Side-chain recognition between a minibinder and a PqqD family protein

The target was a PqqD family protein from Rhodobacterales, possibly a single domain of a longer chain. Its site combined a strand region, including L25, M27, Y34 and F35, with a neighboring helical surface bearing T40, I44, Q75, F79, D82 and H86.

Target sequence: MKLSLHDIIEKREHQLEADIGPETLMMRVESGHYFSVEETGQAIWRSIEGSTSVSGIIDLLLAEYDVDRGICEVQTMSFLNDLLDHGLIIRVGTNETLSGSGE

Starting minibinder, 88 residues: NNLIKRFLVSSKGKSGGDPDLGPYFVIIEMDDNLSIEELRRLIKIYEKKIEEAEKNPKESGVSKEQLQDYKRYVKLYEFEIIKLELQQ

The binder paired its second strand with target Y34 and S36, laid its second helix across the target's strands, and reached the helical surface with a loop. All structures and binding outcomes described here were computed predictions rather than experimental measurements. Each variant was made from the template, the best design up to that point, and compared with it.

The first variant, K83->E, reversed a charge in the binder's second helix, where lysine lay against target G32. It was disfavored by the calculation. The glutamate met target M27 and hydrogen-bonded to target Y34, while binder E80 lost its backbone hydrogen bond to that tyrosine. The two nearby carboxylates may have competed.

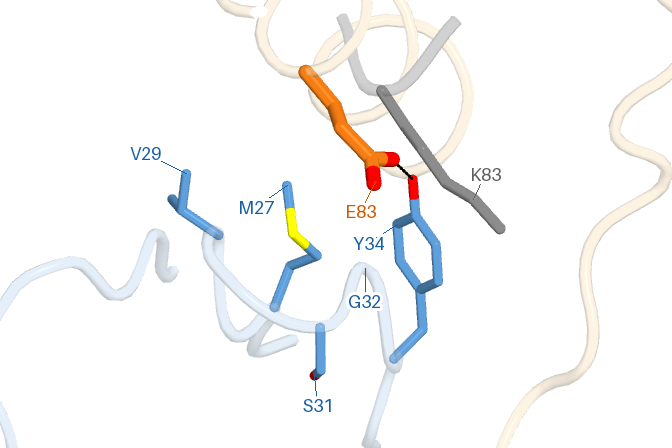
K83->E near target M27, G32 and Y34, with the old side chain gray, the new one orange and target residues blue. In every panel, a dashed line is a polar contact in that particular model; the description keeps to bonds found in a majority of the models.

In P23->D + F25->Y + I82->F, the loop proline had contacted target T40, I44, Q75 and F79, the phenylalanine target F35, F79, D82, L83 and H86, and the isoleucine target L16. Predicted affinity was far lower. The pose shifted, and the aspartate found no lasting partner. The tyrosine hydrogen-bonded to target D82 but left F35, L83 and H86, while the new phenylalanine still met target L16. Lost nonpolar packing in the loop was a plausible cause, though no substitution was isolated.

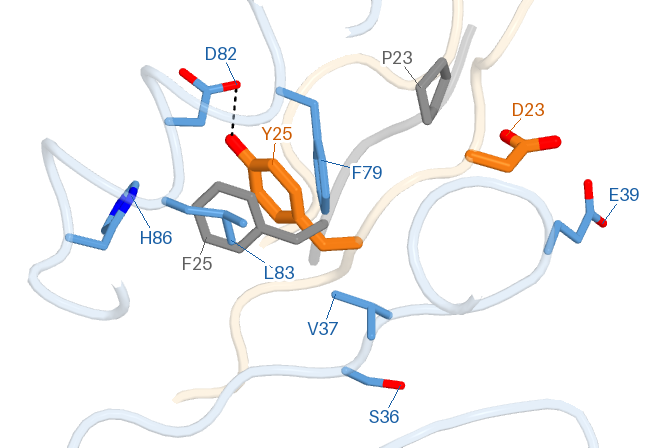
F25->Y and P23->D beside target V37, F79, D82, L83 and H86.

L8->A + F25->L + L76->V reduced three side chains. Binder L8 had grazed target E39, F25 had occupied the patch around target F35 and L83, and L76 had rested on target L25 and Y34. The calculation favored this variant, and it became the template. The alanine made no steady contact, and the valine kept both partners while adding a backbone hydrogen bond to target Y34. The new leucine traded target F79 for L88, perhaps fitting the patch better than a rigid ring, although the gain belonged to the set as a whole.

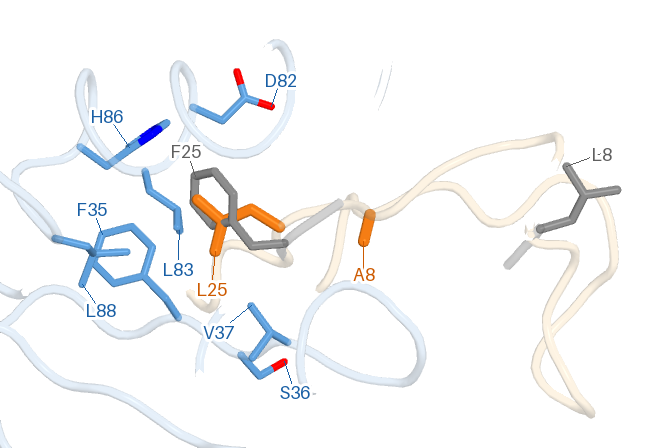
F25->L and L8->A, with target F35, D82, L83, H86 and L88.

Y24->R replaced a loop tyrosine that leaned on target E38 and hydrogen-bonded to it. Predicted affinity was about the same. Arginine formed no salt bridge with that glutamate and only brushed target S36, V37 and F79, suggesting that the tyrosine's contact had contributed little.

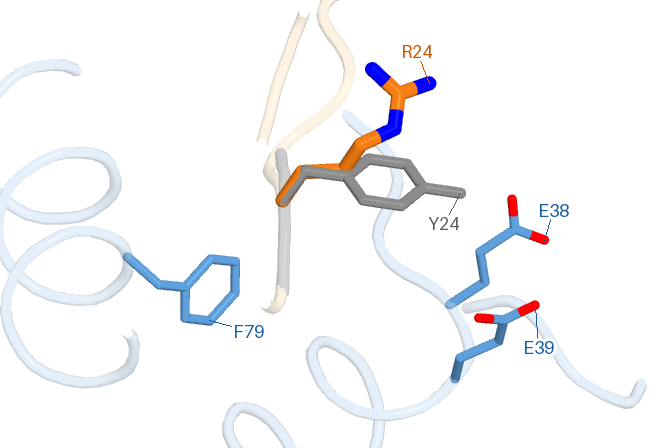
Y24->R near target E38, E39 and F79.

R72->D altered a helix residue that formed a salt bridge with target E23. The variant was comparable by the score, even though the aspartate set like charges close together and binder Q68 lost its hydrogen bond to target E23. Water may have screened these charges.

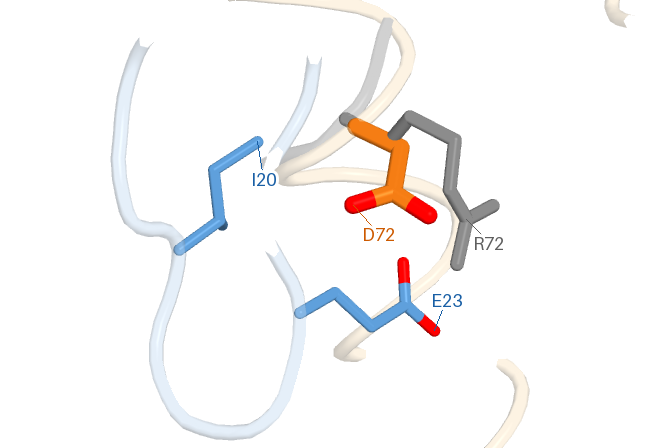
R72->D beside target I20 and E23.

R6->Y changed a first-strand residue with no steady target partner. The calculation was indifferent to it. The tyrosine found no partner either, which probably explained the result.

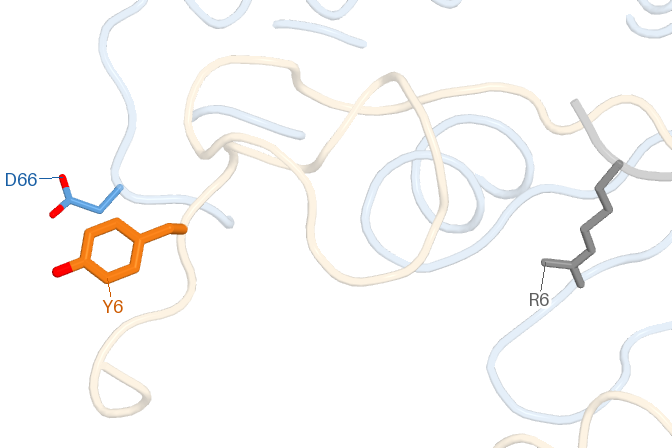
R6->Y near target D66, with the old binder laid onto the new pose.

G16->L put a side chain on a loop glycine that had no lasting contact with the target. It was predicted to leave the complex about as stable. Yet the leucine reached target T40, L61, Y65 and Q75, and binder G17 and D18 made backbone hydrogen bonds to target Q75. The cost of ordering a flexible loop may have offset these gains.

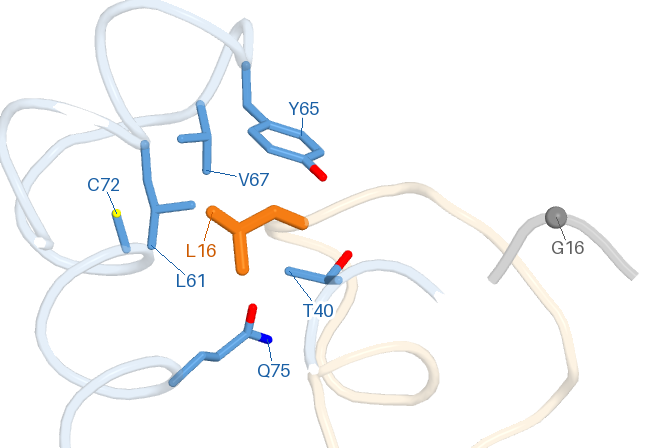
G16->L among target T40, L61, Y65 and Q75, with the old binder laid onto the new pose.

F79->I removed a binder ring that spanned target L16, E17, A18, L25, M27 and Y34. This was predicted to destabilize the complex. Isoleucine retained only target M27 and Y34, while binder V76 lost its backbone hydrogen bond and binder I82 its contact with target L16. A short, branched side chain apparently could not cover so broad a surface.

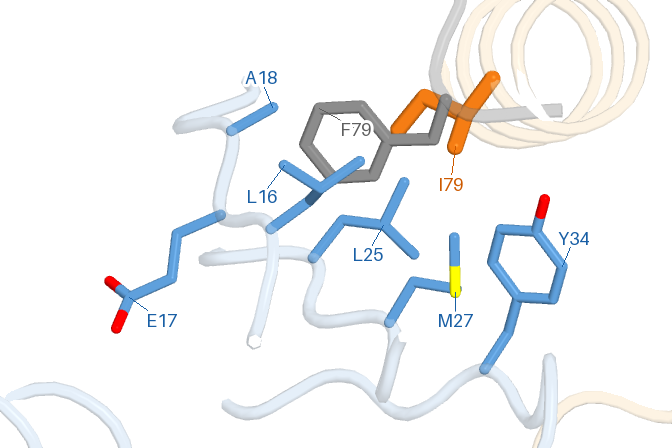
F79->I against target L16, E17, A18, L25, M27 and Y34.

K71->R + F79->E + E80->I changed the lysine lying on target I20, the same broad ring, and the glutamate hydrogen-bonded to target Y34. The variant was far inferior by the score. No reliable pose emerged, so its contacts could not be read. A charge on a largely nonpolar surface and the loss of a hydrogen-bonding side chain could both have contributed.

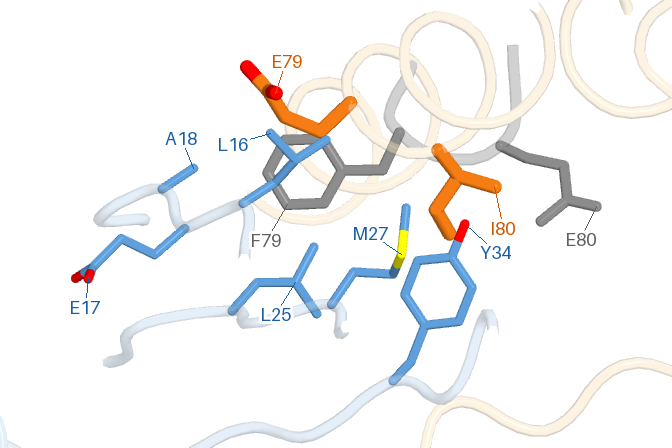
F79->E and E80->I near target L16, L25, M27 and Y34, with the variant laid onto the earlier design's pose.

V76->L restored the original leucine where valine touched target L25 and Y34. Predicted affinity hardly changed. Leucine kept both partners but lacked the backbone hydrogen bond to target Y34. Since either residue served, the earlier three-part gain probably came from binder position 25, position 8 or both.

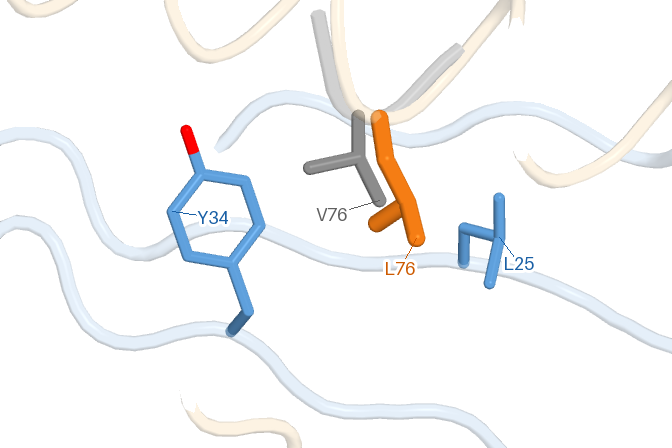
V76->L against target L25 and Y34.

I28->M altered a strand residue that met target Y34 through both backbone and side chain. It was neither favored nor disfavored by the calculation. Methionine preserved the backbone hydrogen bond and extended to target F35 and S36, while binder L25 lost touch with target H86. The strand pairing, common to both residues, may have mattered more than the side chain.

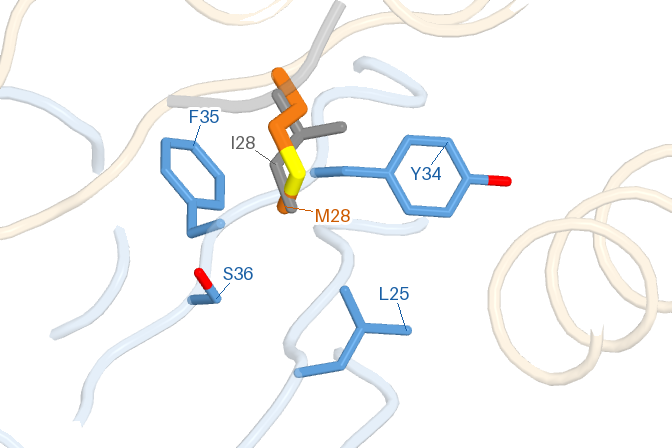
I28->M with target L25, Y34, F35 and S36.

Y24->S shortened the binder residue engaged with target E38. The variant was level with the template by the score. Serine, like arginine, only skimmed target S36, V37 and F79, again implying that the bond to E38 was dispensable.

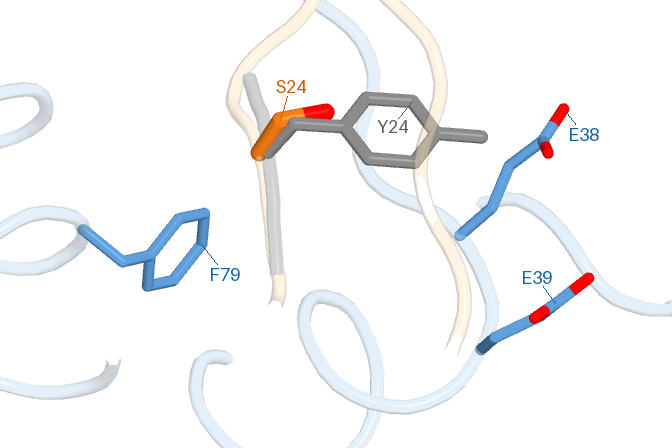
Y24->S near target E38, E39 and F79.

L21->Y enlarged a loop residue in marginal contact with target Q75. No real change in stability was predicted. The tyrosine's contact was equally faint, so the ring apparently found nothing to fill.

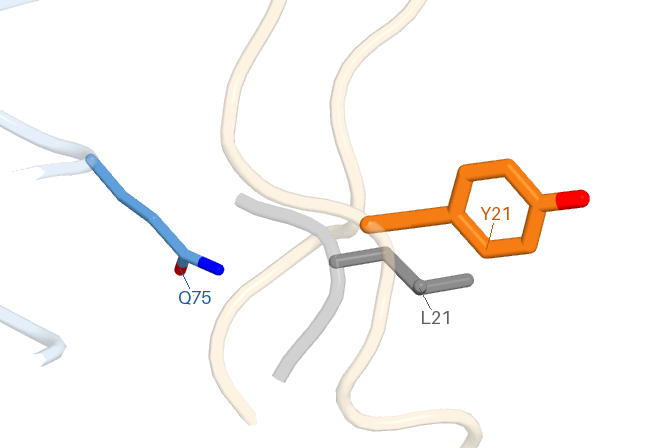
L21->Y beside target Q75.

In P19->M + L25->F + F79->H, the proline had no steady partner, the leucine sat among target F35, D82, L83, H86 and L88, and the phenylalanine covered the target's strands. The calculation strongly disfavored the combination. Methionine reached target T40, Y65, V67 and C72, and the restored phenylalanine added target F79, but histidine lost target A18, L25 and M27. The pose moved, drawing binder P23 away from target I44 and Q75. The smaller, more polar ring was a reasonable suspect, but the three effects could not be separated.

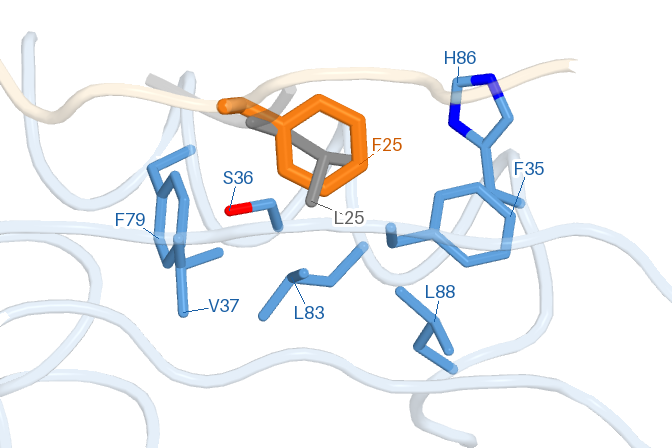
L25->F among target F35, F79, L83, H86 and L88.

P23->M, made alone, replaced the proline nestled against target T40, I44, Q75 and F79. It was predicted to stabilize the complex and was carried forward as the template. Methionine kept all four partners and added target T76. As the pose shifted, binder V9 gained target D82 and H86 and binder D18 gained target I71, while binder Y24 released target E38. The longer, flexible nonpolar chain probably filled the space between the target's helices more completely.

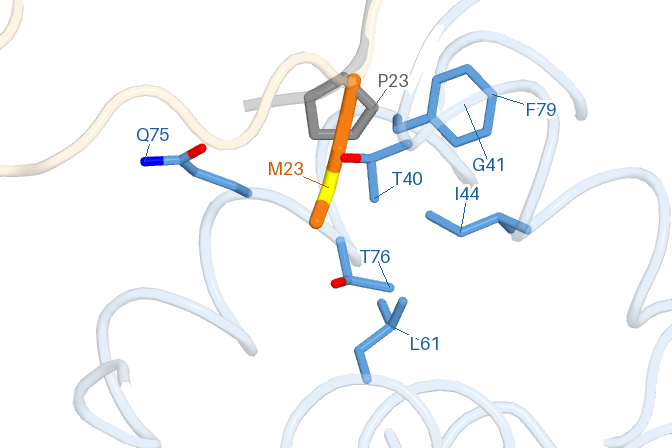
P23->M among target T40, I44, Q75, T76 and F79.

M30->I + S35->T + E85->K involved one residue touching target Y34, the methionine, and two without steady contacts. Predicted affinity stayed about level. Isoleucine maintained the contact and the other two remained unengaged, leaving little for the target to distinguish.

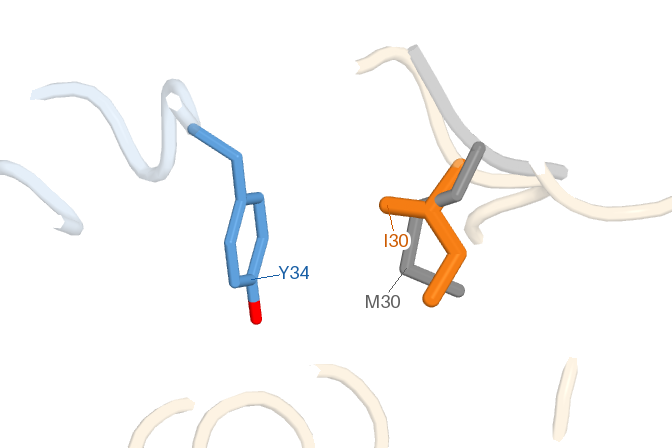
M30->I beside target Y34.

E80->I, now by itself, replaced the glutamate that made two kinds of hydrogen bond to target Y34, one involving backbone. The variant was inferior by the score. Isoleucine touched the tyrosine but made neither bond, and binder V76 also lost its hold on that residue. This position seemed to need a polar partner for the tyrosine, which packing alone did not replace.

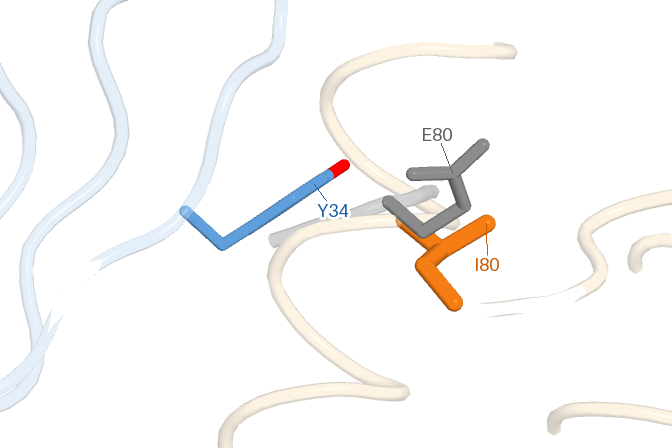
E80->I beside target Y34.

F79->W enlarged the binder ring lying across target L16, E17, A18, L25, M27 and Y34. The calculation rated it about equal to the template. Tryptophan kept all these partners and added target M26, although binder M30 left target Y34 and binder K71 and K75 left target I20. Taken with the isoleucine result, this suggested that a large aromatic face mattered, with no net benefit beyond phenylalanine.

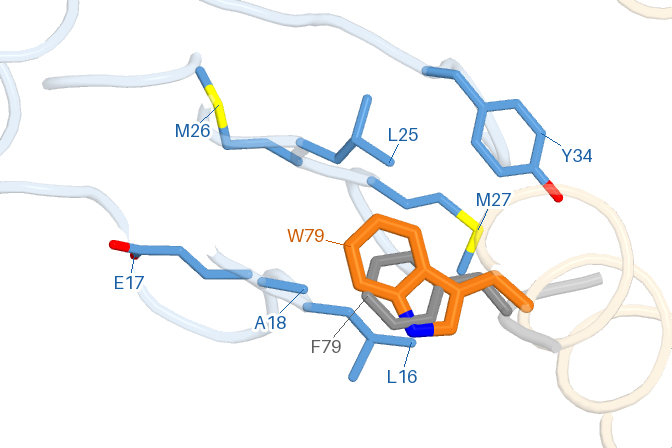
F79->W against target L16, E17, A18, L25, M26, M27 and Y34.

K83->R exchanged basic residues at a position that now rested on target M27. Predicted stability was essentially unchanged. Arginine kept the contact, so a long, positive side chain appeared to suit this spot better than the glutamate tried earlier.

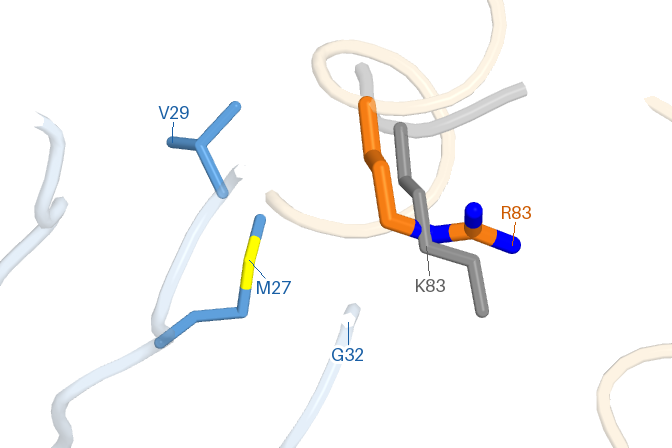
K83->R near target M27, V29 and G32.

The best design overall carried L8->A + P23->M + F25->L + L76->V. It was far superior to the starting design by the score, and its interface was predicted with confidence.

Final sequence: NNLIKRFAVSSKGKSGGDPDLGMYLVIIEMDDNLSIEELRRLIKIYEKKIEEAEKNPKESGVSKEQLQDYKRYVKVYEFEIIKLELQQ

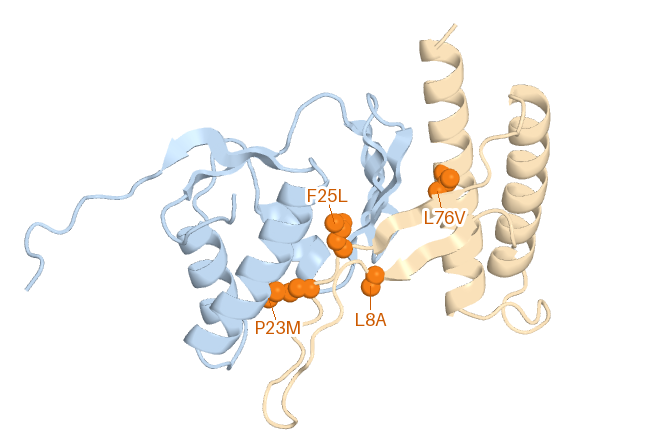
The final complex, with the target pale blue, the binder pale orange and side chains that differ from the start as orange spheres.

The predictions favored a binder with nonpolar anchors on both sides of a paired strand. In the loop, position 23 did best with methionine reaching target T40, I44, Q75, T76 and F79. Leucine at position 25, against target F35, L83, H86 and L88, belonged to the best design, although it was never tested alone. Binder V26 and I28 supplied the backbone pairing with target S36 and Y34. On the helix, position 79 called for a large aromatic residue, phenylalanine or tryptophan, and position 80 for a hydrogen-bonding partner for target Y34, here glutamate. Position 76 accepted valine or leucine, and position 83 lysine or arginine.

The calculations argued against isoleucine at binder position 79 or 80 and glutamate at 83. They also warned against polar or charged residues at 23 and 79, though only from combined substitutions. Binder positions 6, 16, 21, 24, 28, 30 and 72 tolerated the changes tried, and added contacts there did not by themselves raise predicted affinity.